The target is a cysteine hydrolase family protein from Enterobacteriaceae, possibly a single domain of it. The site is a largely hydrophobic surface made of a strand, neighbouring helices and their loops.

Target sequence: MLNQLSNISKNSALLVMDFQKIILNNFLPQESAGNVIRNTASLIAAARTAGVPVIYVSVGFRKGYPEVSKNNTIFSSIKENGIFMADNESTAIHPDVAPAENEVVIVKRRVGAFSFTELEMVLRAQGIEELILTGVTTSGVVLSTVG

Starting 65-residue minibinder: EFRIRKLDDGSYRVEYEDDDFEVTAIVDDDQVIAIVRRKRSSRASLAEVLFFALTIPLFFFVSEQ

Predicted complex (target, then binder):
């Protein structure tokens, strides 16, 4: 895996998706979570050393969930259960893979193409043509991204 | 343009290519890791490529379970 990434072009970015405490602590087996965190921390370090921008994506909502449509079943369930509030410590990105001060964090508050407008702006501004991404959990990343 | 191969550790390698995108992914239940590249001639946004890239490997991974 790391050897395959050694050929990263200068127009690449590493996208780290949904590495939040609530997900890593509650939606993965504990032995898997440790390995996933360590491997991802190593990948982030390699990207930083190679001058590859690291961009984070996470799920978070404002108090009162003003971003949530009643027509979005996934996000409506999040509102009903009171999870992924941006101010809650459990919503924070896990400290072992935390963003550096100058690294972009994009928050998913809506589903679908509209959710990707901010990401696209950053990618175009930096001239990125290749994404190396990792995300947890596999189904959770897809559901929250695709909707 | 699809290829899927089960790896020795139980994860799947998924490869996809069309006129707009190249995707290589390693997928299991816990984590998706992918490399997504937009071809120079493509007008598609890279964010749209990301959406597409996430649905294809996961769809095949789930259907193999």
């Amino acid at each position: 895996m790391l050897n395959q990434l050694s050929n990263i072009s200068k127009n690449s970015a590493l996208l780290v998706m949904d590495f939040q405490k609530i997900i890593l602590n509650n939606f993965l087996p504990q032995e898997s979570a440790g390995n996933v965190i360590r491997n991802t921390a190593s990948l982030i370090a390699a990207a930083r050393t190679a001058g590859v921008p690291v961009i984070y994506v996470s799920v978070g909502f404002r108090k009162g969930y003003p971003e949530v449509s009643k027509n979005n079943t996934i996000f409506s369930s999040i509102k009903e259960n009171g999870i992924f509030m941006a101010d809650n410590e459990s919503t924070a990105i896990h400290p072992d893979v935390a963003p550096a001060e100058n690294e972009v964090v994009i928050v998913k508050r809506r589903v679908g193409a509209f959710s990707f407008t901010e990401l696209e702006m950053v990618l175009r501004a930096q001239g990125i043509e290749e994404l190396i991404l990792t995300g947890v959990t596999t189904s959770g990343v897809v559901l929250s991204t695709v909707g | 343009e699809f290829r899927i191969r089960k790896l020795d550790d139980g994860s799947y390698r998924v490869e996809y290519e069309d006129d707009d995108f190249e995707v290589t992914a390693i997928v299991d239940d816990d984590q998706v890791i992918a490399i997504v590249r937009r071809k120079r001639s493509s007008r598609a946004s890279l964010a749209e490529v990301l959406f597409f890239a996430l649905t294809i490997p996961l769809f095949f991974f789930v259907s193999e379970q």

The binder's fourth strand pairs with the target's strand from Leu131 to Gly135, while its helix lies against target residues including Phe116 and Val146. All structures and outcomes here come from computation, and none from an assay. Every replacement is in the binder, and each mutant is built from and compared with the current lead, the best design so far.

How do Asp29Glu and Ala47Val affect recognition of the target?

Result: Predicted recognition improves, and this mutant becomes the current lead. In the binder's helix, Val47 keeps alanine's contacts with target Phe116 and Glu120 and adds Leu119, though a backbone hydrogen bond to Glu120 goes. Loop residue 29 keeps its backbone bond to target Thr138. Fuller hydrophobic packing may explain the gain, but neither replacement is tested alone.

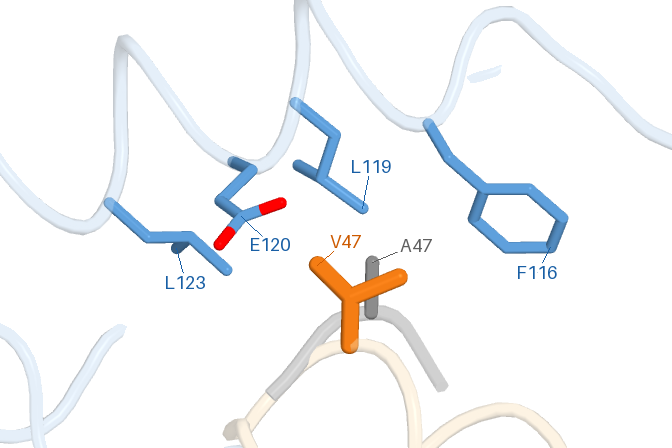
Binder Ala47Val beside target Phe116, Leu119, Glu120 and Leu123, with the old side chain gray, the new one orange and target residues blue. Dashes in these pictures mark polar contacts in a single prediction; the text goes by what most predictions agree on, which may be fewer bonds.

Would Leu46Ala with Leu50Phe tighten or loosen the grip?

Result: Neither, by prediction, so the current lead stays. Shrinking helix residue 46 gives up target Ile128, Glu129 and Leu131, leaving only Leu123. A turn away, Phe50 keeps target Leu15 and Leu131 and also reaches Leu119 and Leu133. The larger ring may offset the lost packing.

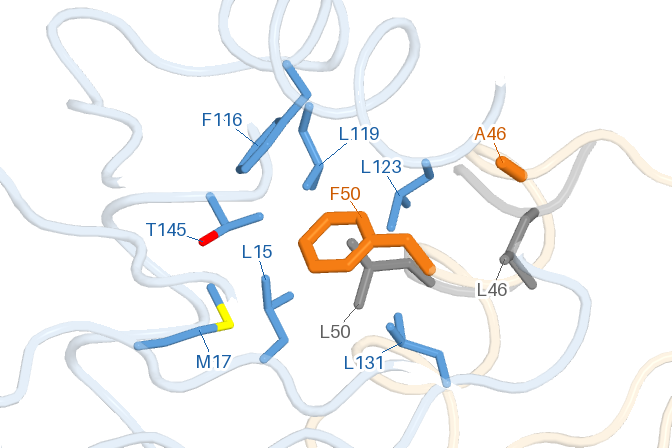
Binder Leu46Ala and Leu50Phe with target Leu15, Leu119, Leu123 and Leu131.

Does Phe51Trp damage the interface?

Result: No, predicted binding holds, and the current lead is unchanged. Phe51, in the helix, rests against target Phe116 and Val146, whereas tryptophan only grazes these and Thr145. Extra bulk seems to buy nothing here.

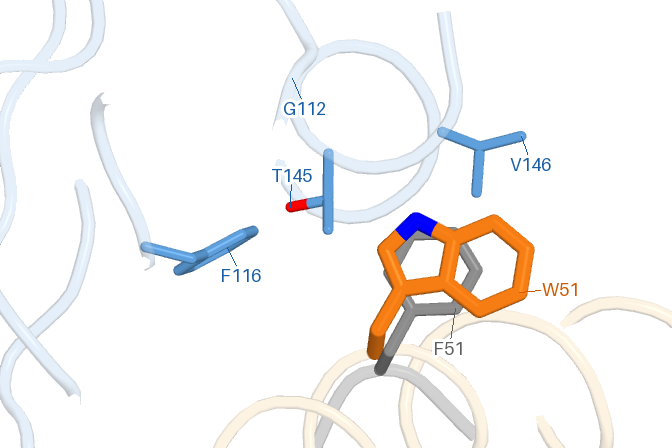
Binder Phe51Trp with target Phe116, Thr145 and Val146.

Would Glu1Ser with Val36Ile be a step backward?

Result: No, a predicted step forward, and both are carried on. Residue 1, in the first strand, has no lasting target contact in either form. Residue 36, in the pairing strand, keeps its backbone bond to target Leu131. Isoleucine offers more hydrophobic surface, but the contacts do not explain the gain.

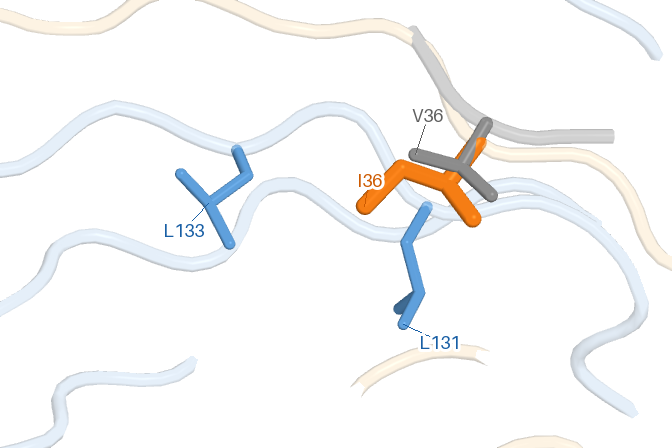
Binder Val36Ile with target Leu131 and Leu133.

Does the Ile36Glu, Phe59Tyr mutant lose or gain affinity?

Result: It loses a great deal of predicted affinity and is discarded. Glu36 still bonds to the backbone of target Leu131, but the binder shifts, and its residues 28 to 30 lose contacts with target Thr138 and Leu28. Helix residue 59 makes no steady contact either way. A charge beside the target's leucines is the likelier cause, though it is not isolated.

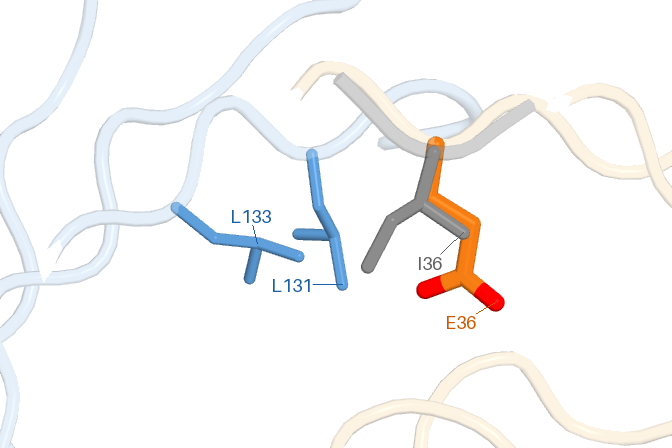
Binder Ile36Glu with target Leu131 and Leu133.

Would Ala34Thr with Ile36Val hurt the grip?

Result: Yes, modelled binding weakens, so the current lead stands. Both strand positions keep their backbone bonds, and Thr34 adds packing against target Leu133. Yet the binder shifts, and its residues 28 and 29 lose their bonds to target Thr138. Threonine may crowd the strand, or returning to valine may undo an earlier gain.

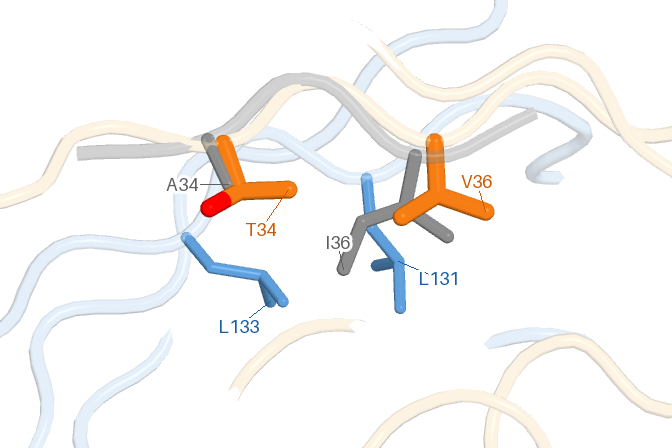
Binder Ala34Thr and Ile36Val with target Leu131 and Leu133.

What do Arg37Leu and Phe51Asp do to recognition?

Result: Predicted recognition suffers, and neither is kept. Strand residue 37 loses its salt bridge to target Glu130 and instead bonds to the backbone of Leu131. Asp51 leaves target Thr145 for hydrogen bonds with Phe114 and Ser115. The binder moves, losing loop contacts with target Thr138 and Leu28, and the new polar bonds apparently cannot compensate.

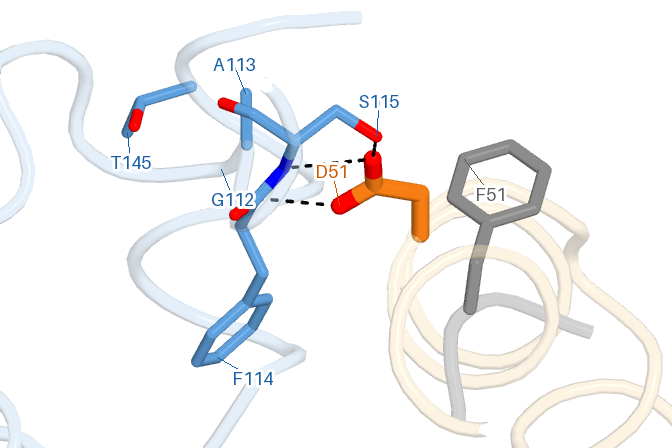
Binder Phe51Asp with target Ala113, Phe114, Ser115 and Thr145.

Would Arg37Gln tighten or loosen the grip?

Result: It loosens the predicted grip and is dropped. Glutamine still touches target Glu130, but a neutral hydrogen bond replaces the salt bridge, and binder Leu46 loses contact with target Leu131. As a lone replacement, this suggests that the positive charge matters.

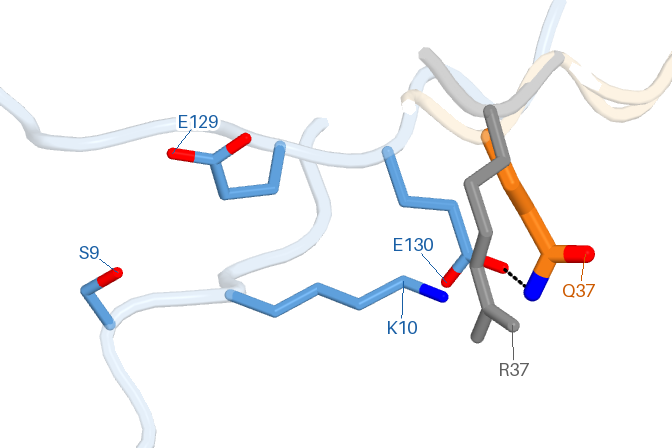
Binder Arg37Gln with target Glu129 and Glu130.

Do Ala34Gly and Ser45Leu damage the interface?

Result: Yes, binding is expected to suffer, and the current lead remains. Loop residue 45 goes from brushing target Glu120 to packing against it, and Gly34 keeps its backbone bond to target Leu133. However, binder Glu29 and Val32 lose bonds to target Thr138. Flexible glycine may loosen the strand, though leucine could also contribute.

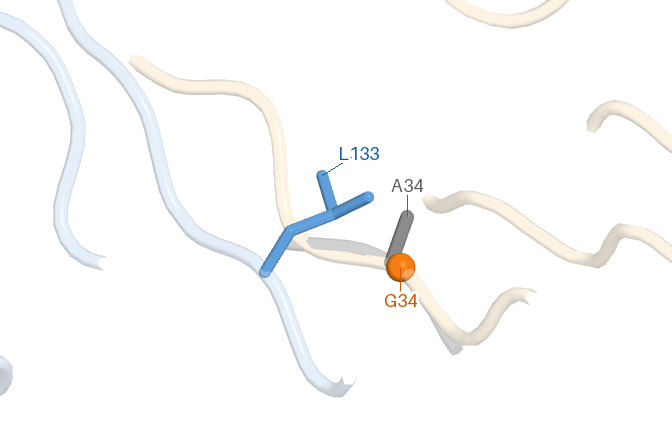
Binder Ala34Gly with target Leu133.

Would Glu29Pro with Asp30Phe be a step backward?

Result: Yes, predicted binding worsens, so the pair is set aside. Pro29 loses the backbone bond to target Thr138 and merely skims Thr137 and Ser139. Phe30 stays against target Leu28 and trades a hydrogen bond to Ser32 for packing on Pro29 and Ser32. Proline's rigid backbone may not suit this loop.

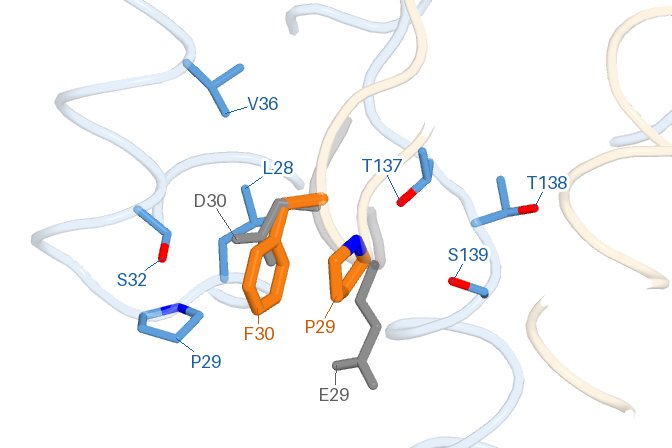
Binder Glu29Pro and Asp30Phe with target Leu28, Pro29, Ser32 and Thr138.

Does the Glu29Asp, Leu46Tyr mutant lose or gain affinity?

Result: It loses predicted affinity and is not kept. Tyr46 holds only target Leu123, giving up Ile128, Glu129 and Leu131, and Asp29 loses the bond to target Thr138. Aspartate made that bond in the starting design, so a poorly fitting tyrosine is plausible. Ala46 shed the same contacts without penalty, but may have had help from Phe50.

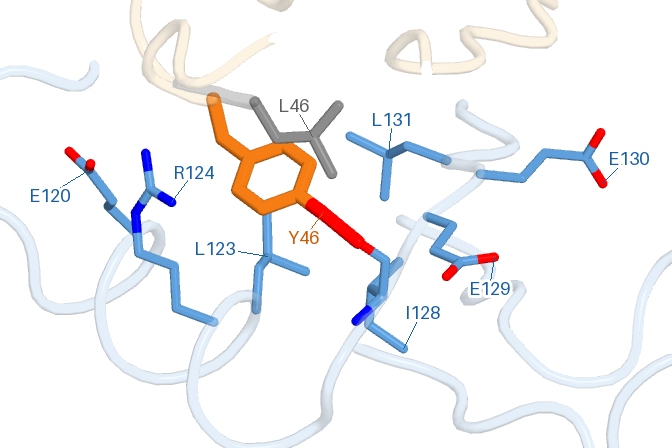
Binder Leu46Tyr with target Leu123, Ile128, Glu129 and Leu131.

Would Glu29Arg with Leu54Arg hurt the grip?

Result: Yes, computed binding weakens, and the current lead stays. Arg29 retains the backbone bond to target Thr138 and adds contact with Pro29. In the helix, Arg54 keeps target Thr145 but exchanges Leu133 for Val141, and the salt bridge from binder Arg37 disappears. Putting a charge on this hydrophobic face may be the cost, although the replacements are not separated.

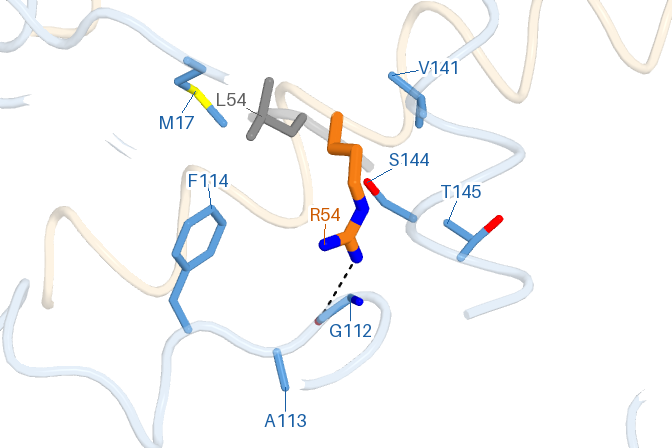
Binder Leu54Arg with target Val141 and Thr145.

How does Ala44Lys affect recognition?

Result: Predicted recognition improves, making this mutant the current lead. The position lies in the loop before the helix, and neither side chain steadily touches the target. The gain belongs to this replacement, but contacts do not account for it.

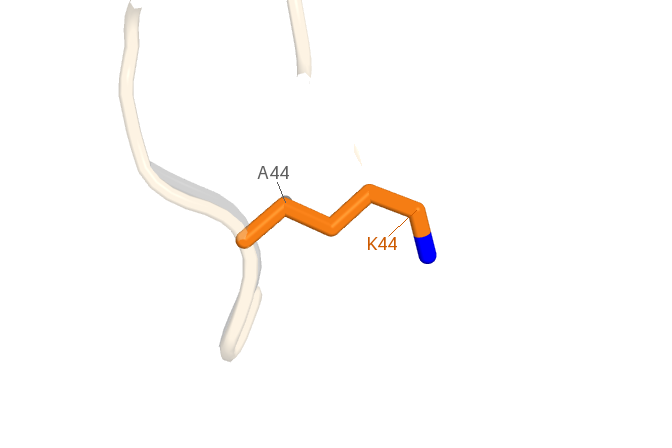
Binder Ala44Lys, with no target residue near enough to draw.

Would Val14Leu with Pro57Ile tighten or loosen the grip?

Result: They tighten the predicted grip, and both are kept. Neither position, in the second strand and the helix respectively, has steady target contact before or after. Elsewhere, binder Leu54 gains target Val142 and Val146, and binder Ile35 gains Ile132, while binder Thr55 leaves Val146. Removing proline may let the helix settle better, though Leu14 could share the credit.

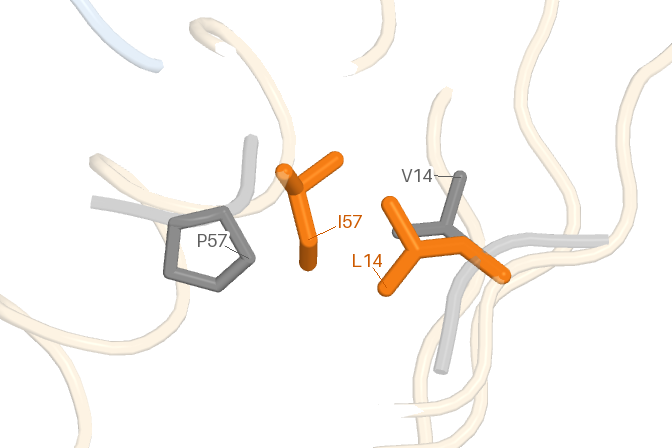
Binder Val14Leu and Pro57Ile, with no target residue near enough to draw.

Does Glu29Tyr damage the interface?

Result: No, predicted binding holds, and the current lead keeps its glutamate. Tyrosine preserves the backbone bond to target Thr138, although binder Gln31 loses a hydrogen bond to target Thr40. Position 29 appears to work mainly through its backbone.

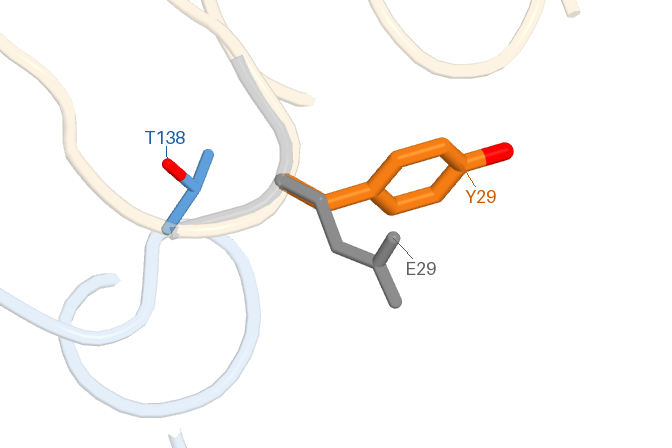
Binder Glu29Tyr with target Thr138.

Would Asp30Phe be a step backward?

Result: No, the prediction is more like standing still, and it is not adopted. The ring again lies on target Leu28, Pro29 and Ser32, replacing aspartate's hydrogen bond to Ser32. This points to proline as the trouble in the earlier Glu29Pro, Asp30Phe mutant, although the lead has since changed.

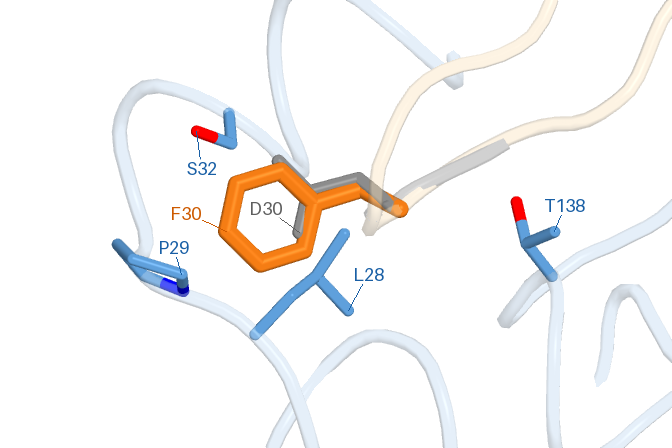
Binder Asp30Phe with target Leu28, Pro29 and Ser32.

Does the Ile33Val, Phe51Leu mutant lose or gain affinity?

Result: Predicted affinity is about the same, so the current lead stays. Strand residue 33 moves from target Met1 to Leu2 and Leu5. Leu51 keeps target Phe116 and Val146 and adds Gly112 and Ala113, while binder Ala34 and Ile35 lose some packing. Both replacements stay hydrophobic, which may be why they are tolerated.

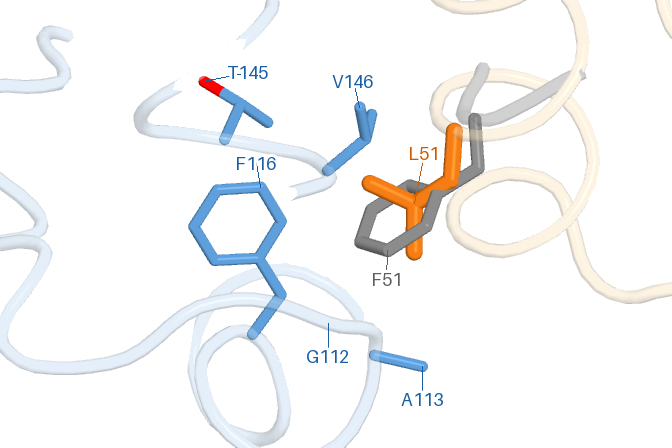
Binder Phe51Leu with target Gly112, Ala113, Phe116 and Val146.

The best design overall carries Glu1Ser, Val14Leu, Asp29Glu, Val36Ile, Ala44Lys, Ala47Val and Pro57Ile. It is predicted to bind far better than the start, with a confidently modelled interface.

Final sequence: SFRIRKLDDGSYRLEYEDDDFEVTAIVDEDQVIAIIRRKRSSRKSLVEVLFFALTIILFFFVSEQ

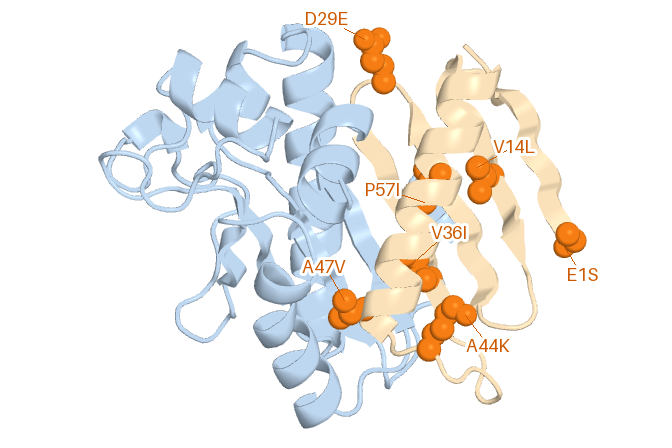
The final complex, with the target pale blue, the binder pale orange and side chains that differ from the start as orange spheres.

The predictions favor a binder whose residues 32, 34 and 36 pair with the backbone of target Gly135, Leu133 and Leu131, and whose residues 28 to 32 hydrogen bond to target Thr138. Along that binder strand they favor Gln31 for polar contacts, alanine at 34, isoleucine at 35 and 36, and arginine at 37 opposite target Glu130.

The binder's helix does best with hydrophobic side chains: leucine at 46, 50, 54 and 58, valine at 47, and phenylalanine or a similar residue at 51. These cover target Leu15, Phe116, Leu119, Leu123, Leu131, Val142 and Val146. Away from the interface, Lys44 and the Leu14, Ile57 pair are also favored, while loop positions 29 and 30 accept some variety.

The clearest thing to avoid is losing the charge at binder position 37. On evidence from paired replacements, the predictions also disfavor charges at 36, 51 and 54, proline at 29, glycine or threonine at 34, and tyrosine at 46.